# Nanobody design against a bacterial sulfatase N-terminal domain-containing protein

Target sequence: MNLFERQTTINDRATALTYQISTVSFALSGLINKDYRLSFRQNLNLILIMTAQQIHLIDRLLHFHDPINRTSIMHRVFIGQARMIAGLWPQFHEKGSLEFFSDKQLEYFQYSDILSDNEIHYPRHSLLWEYGEEIAKTADQSKNHSIILLTSETYRYSYIDNSDMMHFIYG

Starting nanobody, numbered sequentially rather than by an antibody scheme: QVQLVESGGGLVQPGRSLRLSCAASGYTSDIIVMAWYRQAPGKQRELVASILYFGFTRYADSVKGRFTISRDNGKNTVYLQMNSLKPEDTAVYYCNVDGPQYWGQGTQVTVSS

Modelled complex:
Amino acid sequence: MNLFERQTTINDRATALTYQISTVSFALSGLINKDYRLSFRQNLNLILIMTAQQIHLIDRLLHFHDPINRTSIMHRVFIGQARMIAGLWPQFHEKGSLEFFSDKQLEYFQYSDILSDNEIHYPRHSLLWEYGEEIAKTADQSKNHSIILLTSETYRYSYIDNSDMMHFIYG
Amino acid sequence: QVQLVESGGGLVQPGRSLRLSCAASGYTSDIIVMAWYRQAPGKQRELVASILYFGFTRYADSVKGRFTISRDNGKNTVYLQMNSLKPEDTAVYYCNVDGPQYWGQGTQVTVSS
């Protein structure tokens, strides 16, 4: 079989995933900010946390889609996100953002698997529910059910139920 | 399937050192995270240390400064250097890769006079 026609390289795949993370992060942050009038610092912290959450979620999906290149793609995604953050907000340092994402990745590996067959990720301790709680807390809205569900459903739609982006990247 | 083989445990006196090793085999992808957990009798399993493919590390507060995690990516092997051991470090130590699904059988560490 010719490998020819999966023309996406590791760099191209990592770049597409990096763009997807940013697109979802800005959209979700905008939706929350619309209803809750977050400070500049709160919005920035939301973007950083949402980025870290999606980096880990993508890694779990790469287990199925590209297990052989997983570390190469993920390392490039970490760096790409850290560079994008540093480019958008001069007060951030690329190295510091990379360290933040790395620490969060190690934190998120401790949570239960989110891809249980036939389960909706509503139960306490599911990865997507814990993500929603983290976003609500970051927005100074701890236990706000609307934010928790908006967050978890956005990630579920973007990465699990609607796999258009993953199909575009991996076929 | 994935096989994790821990080694290096034993009985030692307080203040001494041990080095644990864990070799992973049968894993079809590169391993992003390797970790050491421990479980003392009657207690829940707790994270001791974890390390990313790129070398970034995280430690439990109780072991910071005494324990050092490292990995050899060419061998898919993770190590835990345990210095200044205390009786409170007595536990079964488990190797883990890429989240809660893959565990070794564990190796006993006993710190006793």

Every structure and outcome here is a computational prediction, not the result of an assay.

## The CDR1 and CDR3 contacts

Problem 1. Does D98A in the binder's CDR3 improve predicted binding?

Solution. No, it makes predicted binding far worse. Binder Asp98 forms a salt bridge with target Arg70 and rests against target Phe109. Alanine keeps only the Phe109 contact, and the nanobody shifts, suggesting that the charge pair helps anchor it. The starting design remains the running best.

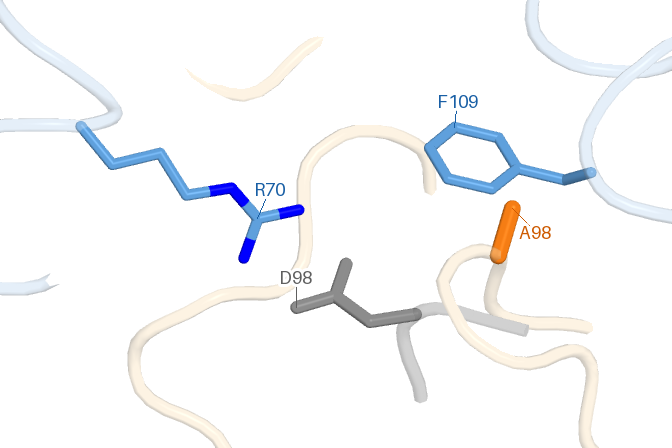
D98A beside target Arg70 and Phe109, with the old side chain gray, the new one orange and target residues blue. Throughout, dashed lines are the polar contacts of just the one model drawn; the text goes by what most predictions agree on, which may be fewer bonds.

Problem 2. Is the CDR1 variant V33L likely to gain or lose affinity?

Solution. It is likely to lose a great deal. Leucine touches target Leu106 and Phe109, as valine does, but the binder moves and its Leu52 and Phe56 both leave Leu106. The longer side chain probably crowds this hydrophobic patch, and it is dropped.

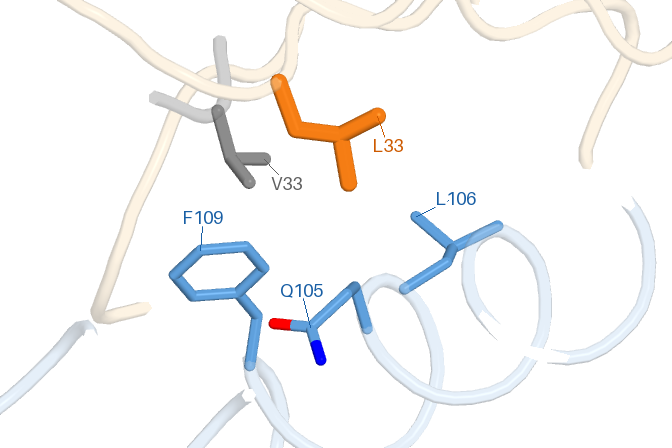
V33L with target Gln105, Leu106 and Phe109.

Problem 3. Does pairing Y27L in CDR1 with D98T give a tighter predicted hold?

Solution. Seemingly not; the grip loosens sharply, and no reliable bound structure emerges. Binder Tyr27 only grazes target His63 and Arg70, whereas threonine at 98 removes the salt bridge's negative charge. That loss is a plausible cause, but this trial cannot separate the mutations. Neither is kept.

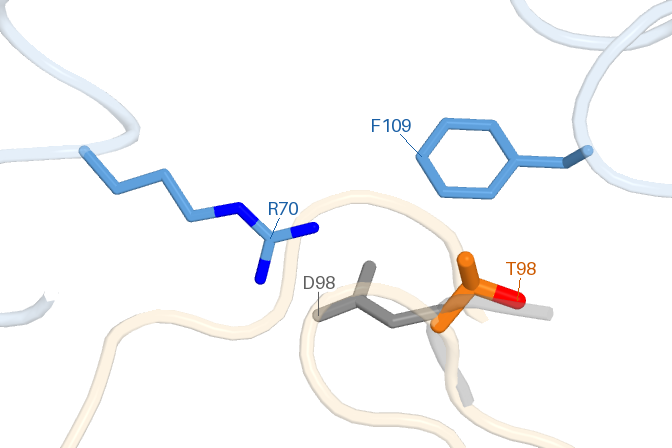
D98T laid onto the earlier design's pose, with target Arg70 and Phe109.

## The CDR2 face

Problem 4. Does L52V improve predicted binding?

Solution. No, predicted binding is much weaker. Binder Leu52 lies against Ser102, Gln105 and Leu106 on a target helix. Valine, one carbon smaller, may not reach that surface, though the variant's placement is too uncertain to tell. Leucine stays.

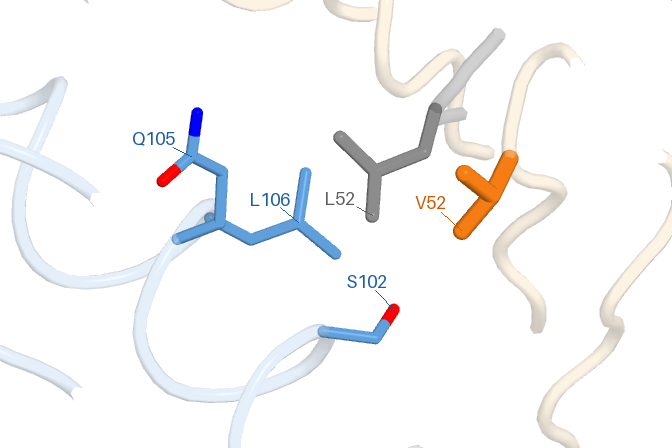
L52V with target Ser102, Gln105 and Leu106.

Problem 5. Assess whether F54W is likely to gain or lose affinity.

Solution. It is likely to gain. Like phenylalanine, tryptophan packs against target His75 and Phe78, but its ring NH also allows a hydrogen bond to target Ser102. An aromatic ring with a polar edge seems to suit this mixed surface. The variant becomes the running best.

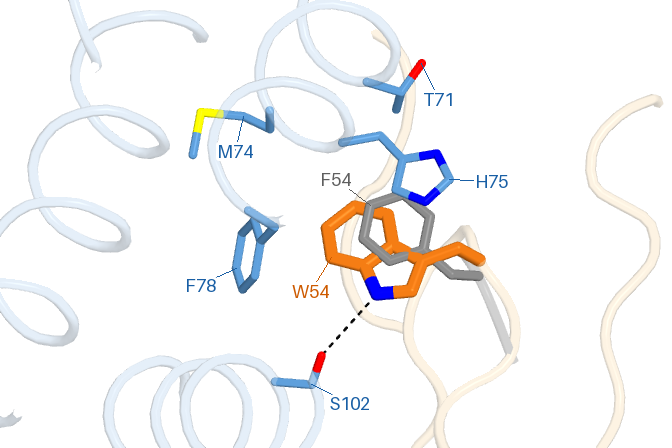
F54W with target Thr71, Met74, His75, Phe78 and Ser102.

Problem 6. Is the S50D variant predicted to hold the target more tightly?

Solution. Seemingly not; its hold is far weaker, with no dependable docked arrangement. Binder Ser50 just brushes target Leu106. Aspartate would put a charge beside that hydrophobic side chain, where shedding water is probably costly. Serine is retained.

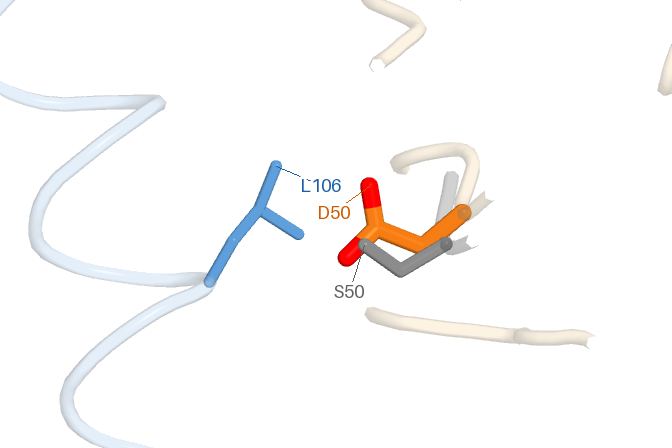
S50D with target Leu106.

Problem 7. Does R58L improve predicted binding?

Solution. No, predicted binding falls steeply. Binder Arg58 makes a salt bridge with target Asp103 and leans on target Leu106. Leucine could supply hydrophobic contact but no charge, which may explain why the variant cannot be placed with confidence. The running best still carries only F54W.

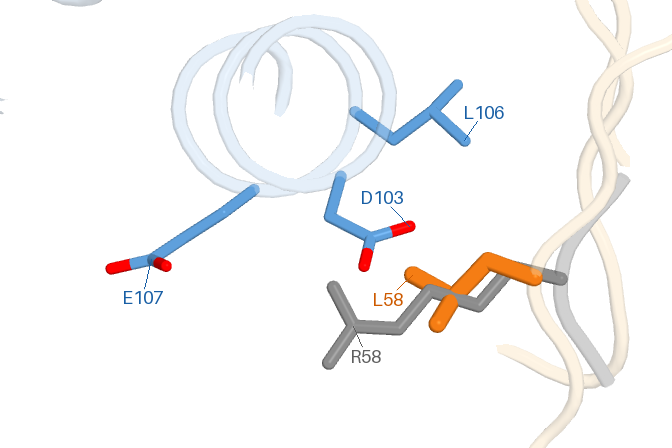
R58L with target Asp103, Leu106 and Glu107.

## Around the target's Arg70 and His75

Problem 8. Is a variant combining D30Q in CDR1 with W54R likely to gain or lose affinity?

Solution. It is likely to lose heavily. Gln30 keeps aspartate's hydrogen bond to target Thr71, but not the packing there or the backbone bond to target Arg70. Arg54 gives up target Phe78 and Ser102 for Thr71 and Ser72, and the whole binder shifts. Either mutation could contribute, and the pair is discarded.

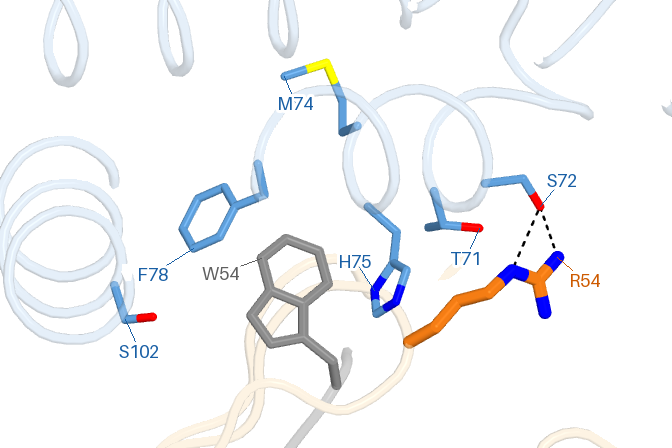
W54R with target Thr71, Ser72, Met74, His75, Phe78 and Ser102.

Problem 9. Does D98L tighten the modelled grip?

Solution. Seemingly not; it loosens greatly. Leucine touches both target Arg70 and Phe109 but cannot form the salt bridge, and binder Pro100 loses target Ser112. As with alanine, nonpolar contact appears to be a poor substitute for the charge. Asp98 stays.

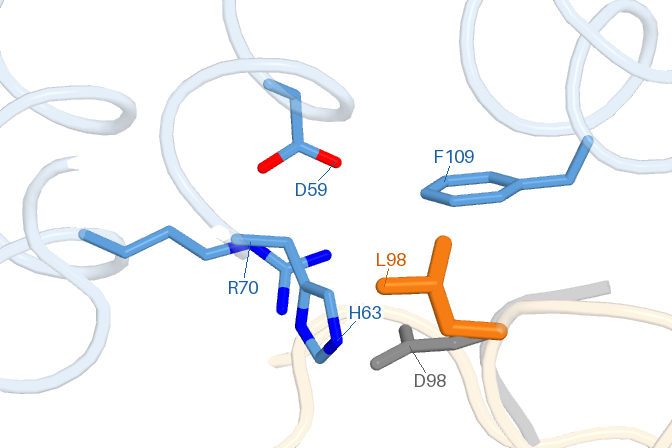
D98L with target Asp59, His63, Arg70 and Phe109.

Problem 10. Does I32R in CDR1 improve predicted binding?

Solution. No, it makes predicted binding much worse. Binder Ile32 nestles against target Arg70, Thr71 and Met74. Arginine instead brings a positive charge near target Arg60 and Arg70, and repulsion probably drives the accompanying shift, in which binder Trp54 loses its hydrogen bond. The mutation is rejected.

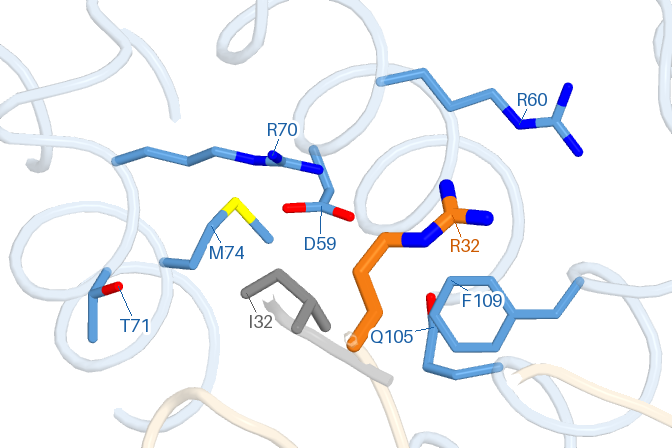
I32R with target Asp59, Arg60, Arg70, Thr71, Met74, Gln105 and Phe109.

Problem 11. Assess whether D98K is likely to gain or lose affinity.

Solution. A large loss is likely, and no trustworthy complex is predicted. Lysine would turn the attraction to target Arg70 into repulsion. Every replacement tried for binder Asp98 removes its negative charge and fares badly, so the running best keeps it.

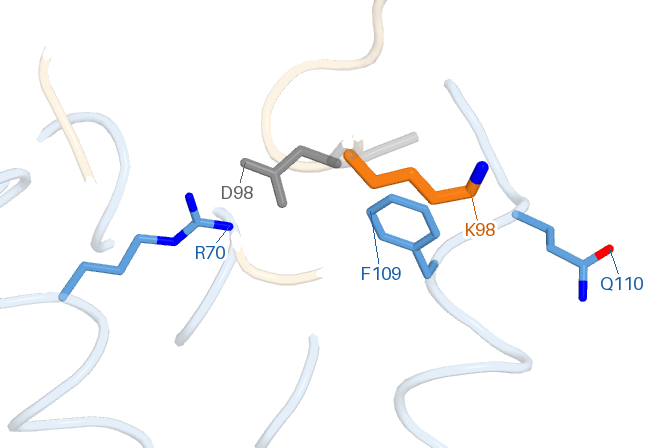
D98K laid onto the earlier design's pose, with target Arg70, Phe109 and Gln110.

## The CDR2 and CDR1 side chains

Problem 12. Do W54L and F56Y together give a tighter predicted hold?

Solution. Seemingly not; the hold weakens greatly. Leu54 only skims target His75, losing tryptophan's contact with target Phe78 and its bond to Ser102. Binder Phe56 covers target Glu99, Ser102, Asp103 and Leu106, while tyrosine here reaches just the first two. This trial alone cannot apportion blame, and the pair is dropped.

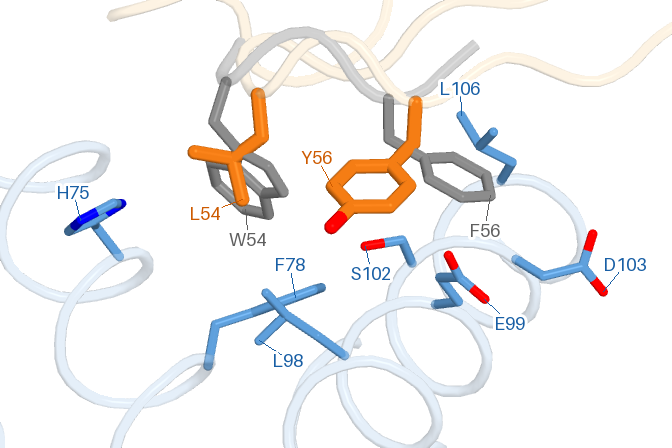
F56Y and W54L with target His75, Phe78, Leu98, Glu99, Ser102, Asp103 and Leu106.

Problem 13. Does F56Y alone improve predicted binding?

Solution. Yes, predicted binding improves. With binder Trp54 present, tyrosine keeps all of phenylalanine's contacts and adds a hydrogen bond to target Asp103, a natural partner for a hydroxyl. This points to W54L as the source of the previous loss. F56Y joins F54W in the running best.

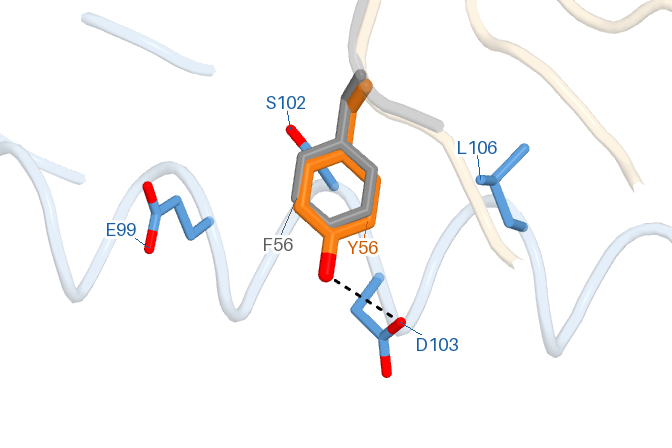
F56Y with target Glu99, Ser102, Asp103 and Leu106.

Problem 14. Is the combination of D30Q and I32L likely to gain or lose affinity?

Solution. It is likely to gain. Gln30 retains aspartate's hydrogen bonds and adds others to the backbone of target Ile68, Arg70 and Thr71, plausibly because it is longer and its amide can donate. Leu32 stays on target Thr71 while trading Arg70 and Met74 for Asp59 and Gln105. Neither mutation is tested alone, so the credit belongs to the pair, and both enter the running best.

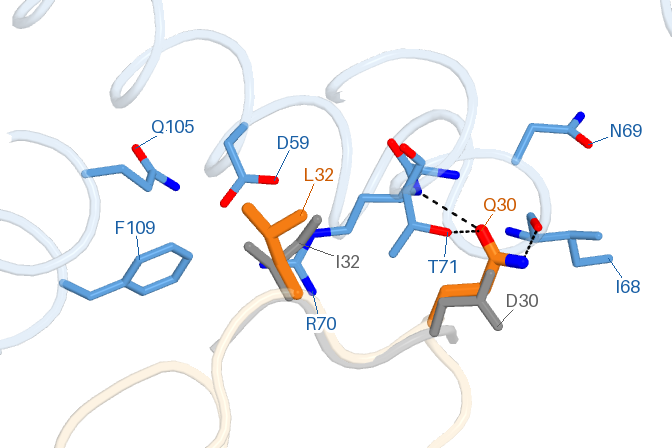
D30Q and I32L with target Asp59, Ile68, Asn69, Arg70, Thr71, Gln105 and Phe109.

Problem 15. Is the W54N variant predicted to hold on more tightly?

Solution. Seemingly not; its grip loosens. Asparagine preserves the hydrogen bond to target Ser102 but loses tryptophan's packing against target Met74, His75 and Phe78. New contacts elsewhere apparently do not compensate, suggesting that the ring matters beyond its hydrogen bond. Trp54 stays.

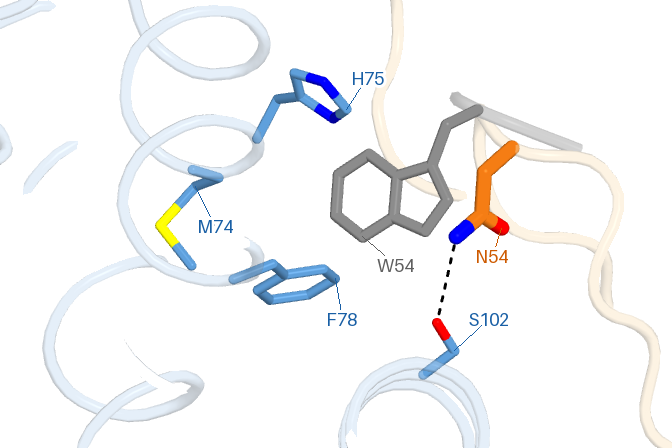
W54N with target Met74, His75, Phe78 and Ser102.

Problem 16. Does L52I improve predicted binding?

Solution. No, the prediction is roughly neutral. Isoleucine exchanges leucine's contacts with target Ser102 and Leu106 for one with Gln105. Given the earlier valine result, size may matter more here than branching, although the two trials start from different designs. The running best keeps Leu52.

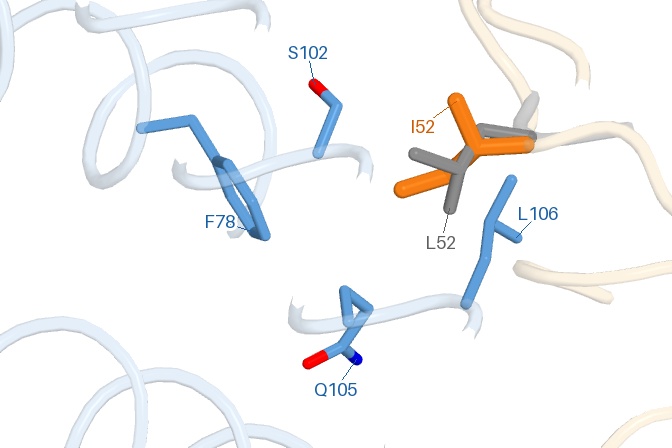
L52I with target Phe78, Ser102, Gln105 and Leu106.

## The whole interface

The best design overall comes from trial 14 and carries D30Q, I32L, F54W and F56Y. It is predicted to bind far better than the start, with a confidently modelled interface.

Final sequence: QVQLVESGGGLVQPGRSLRLSCAASGYTSQILVMAWYRQAPGKQRELVASILYWGYTRYADSVKGRFTISRDNGKNTVYLQMNSLKPEDTAVYYCNVDGPQYWGQGTQVTVSS

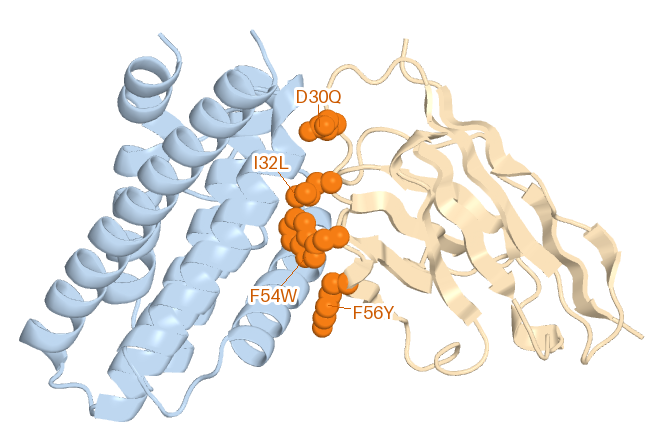
The final complex, with the target pale blue, the binder pale orange and side chains that differ from the start as orange spheres.

The predictions favor two charged anchors on this largely helical site: binder Asp98 against target Arg70, and binder Arg58 against target Asp103. They also favor aromatic side chains that can donate hydrogen bonds. Binder Trp54 covers target Met74, His75 and Phe78 while bonding to Ser102, and binder Tyr56 lies along the other helix and bonds to target Asp103.

Around target Leu106, the modelled preference is for closely fitted, uncharged binder residues: valine at 33, serine at 50, and leucine or isoleucine at 52. Near target Thr71, binder Gln30 and Leu32 are favored as a pair.

The predictions argue against breaking either salt bridge, putting positive charge at binder position 32 or 98, adding negative charge at 50, enlarging Val33, shrinking Leu52, or giving up the aromatic ring at 54.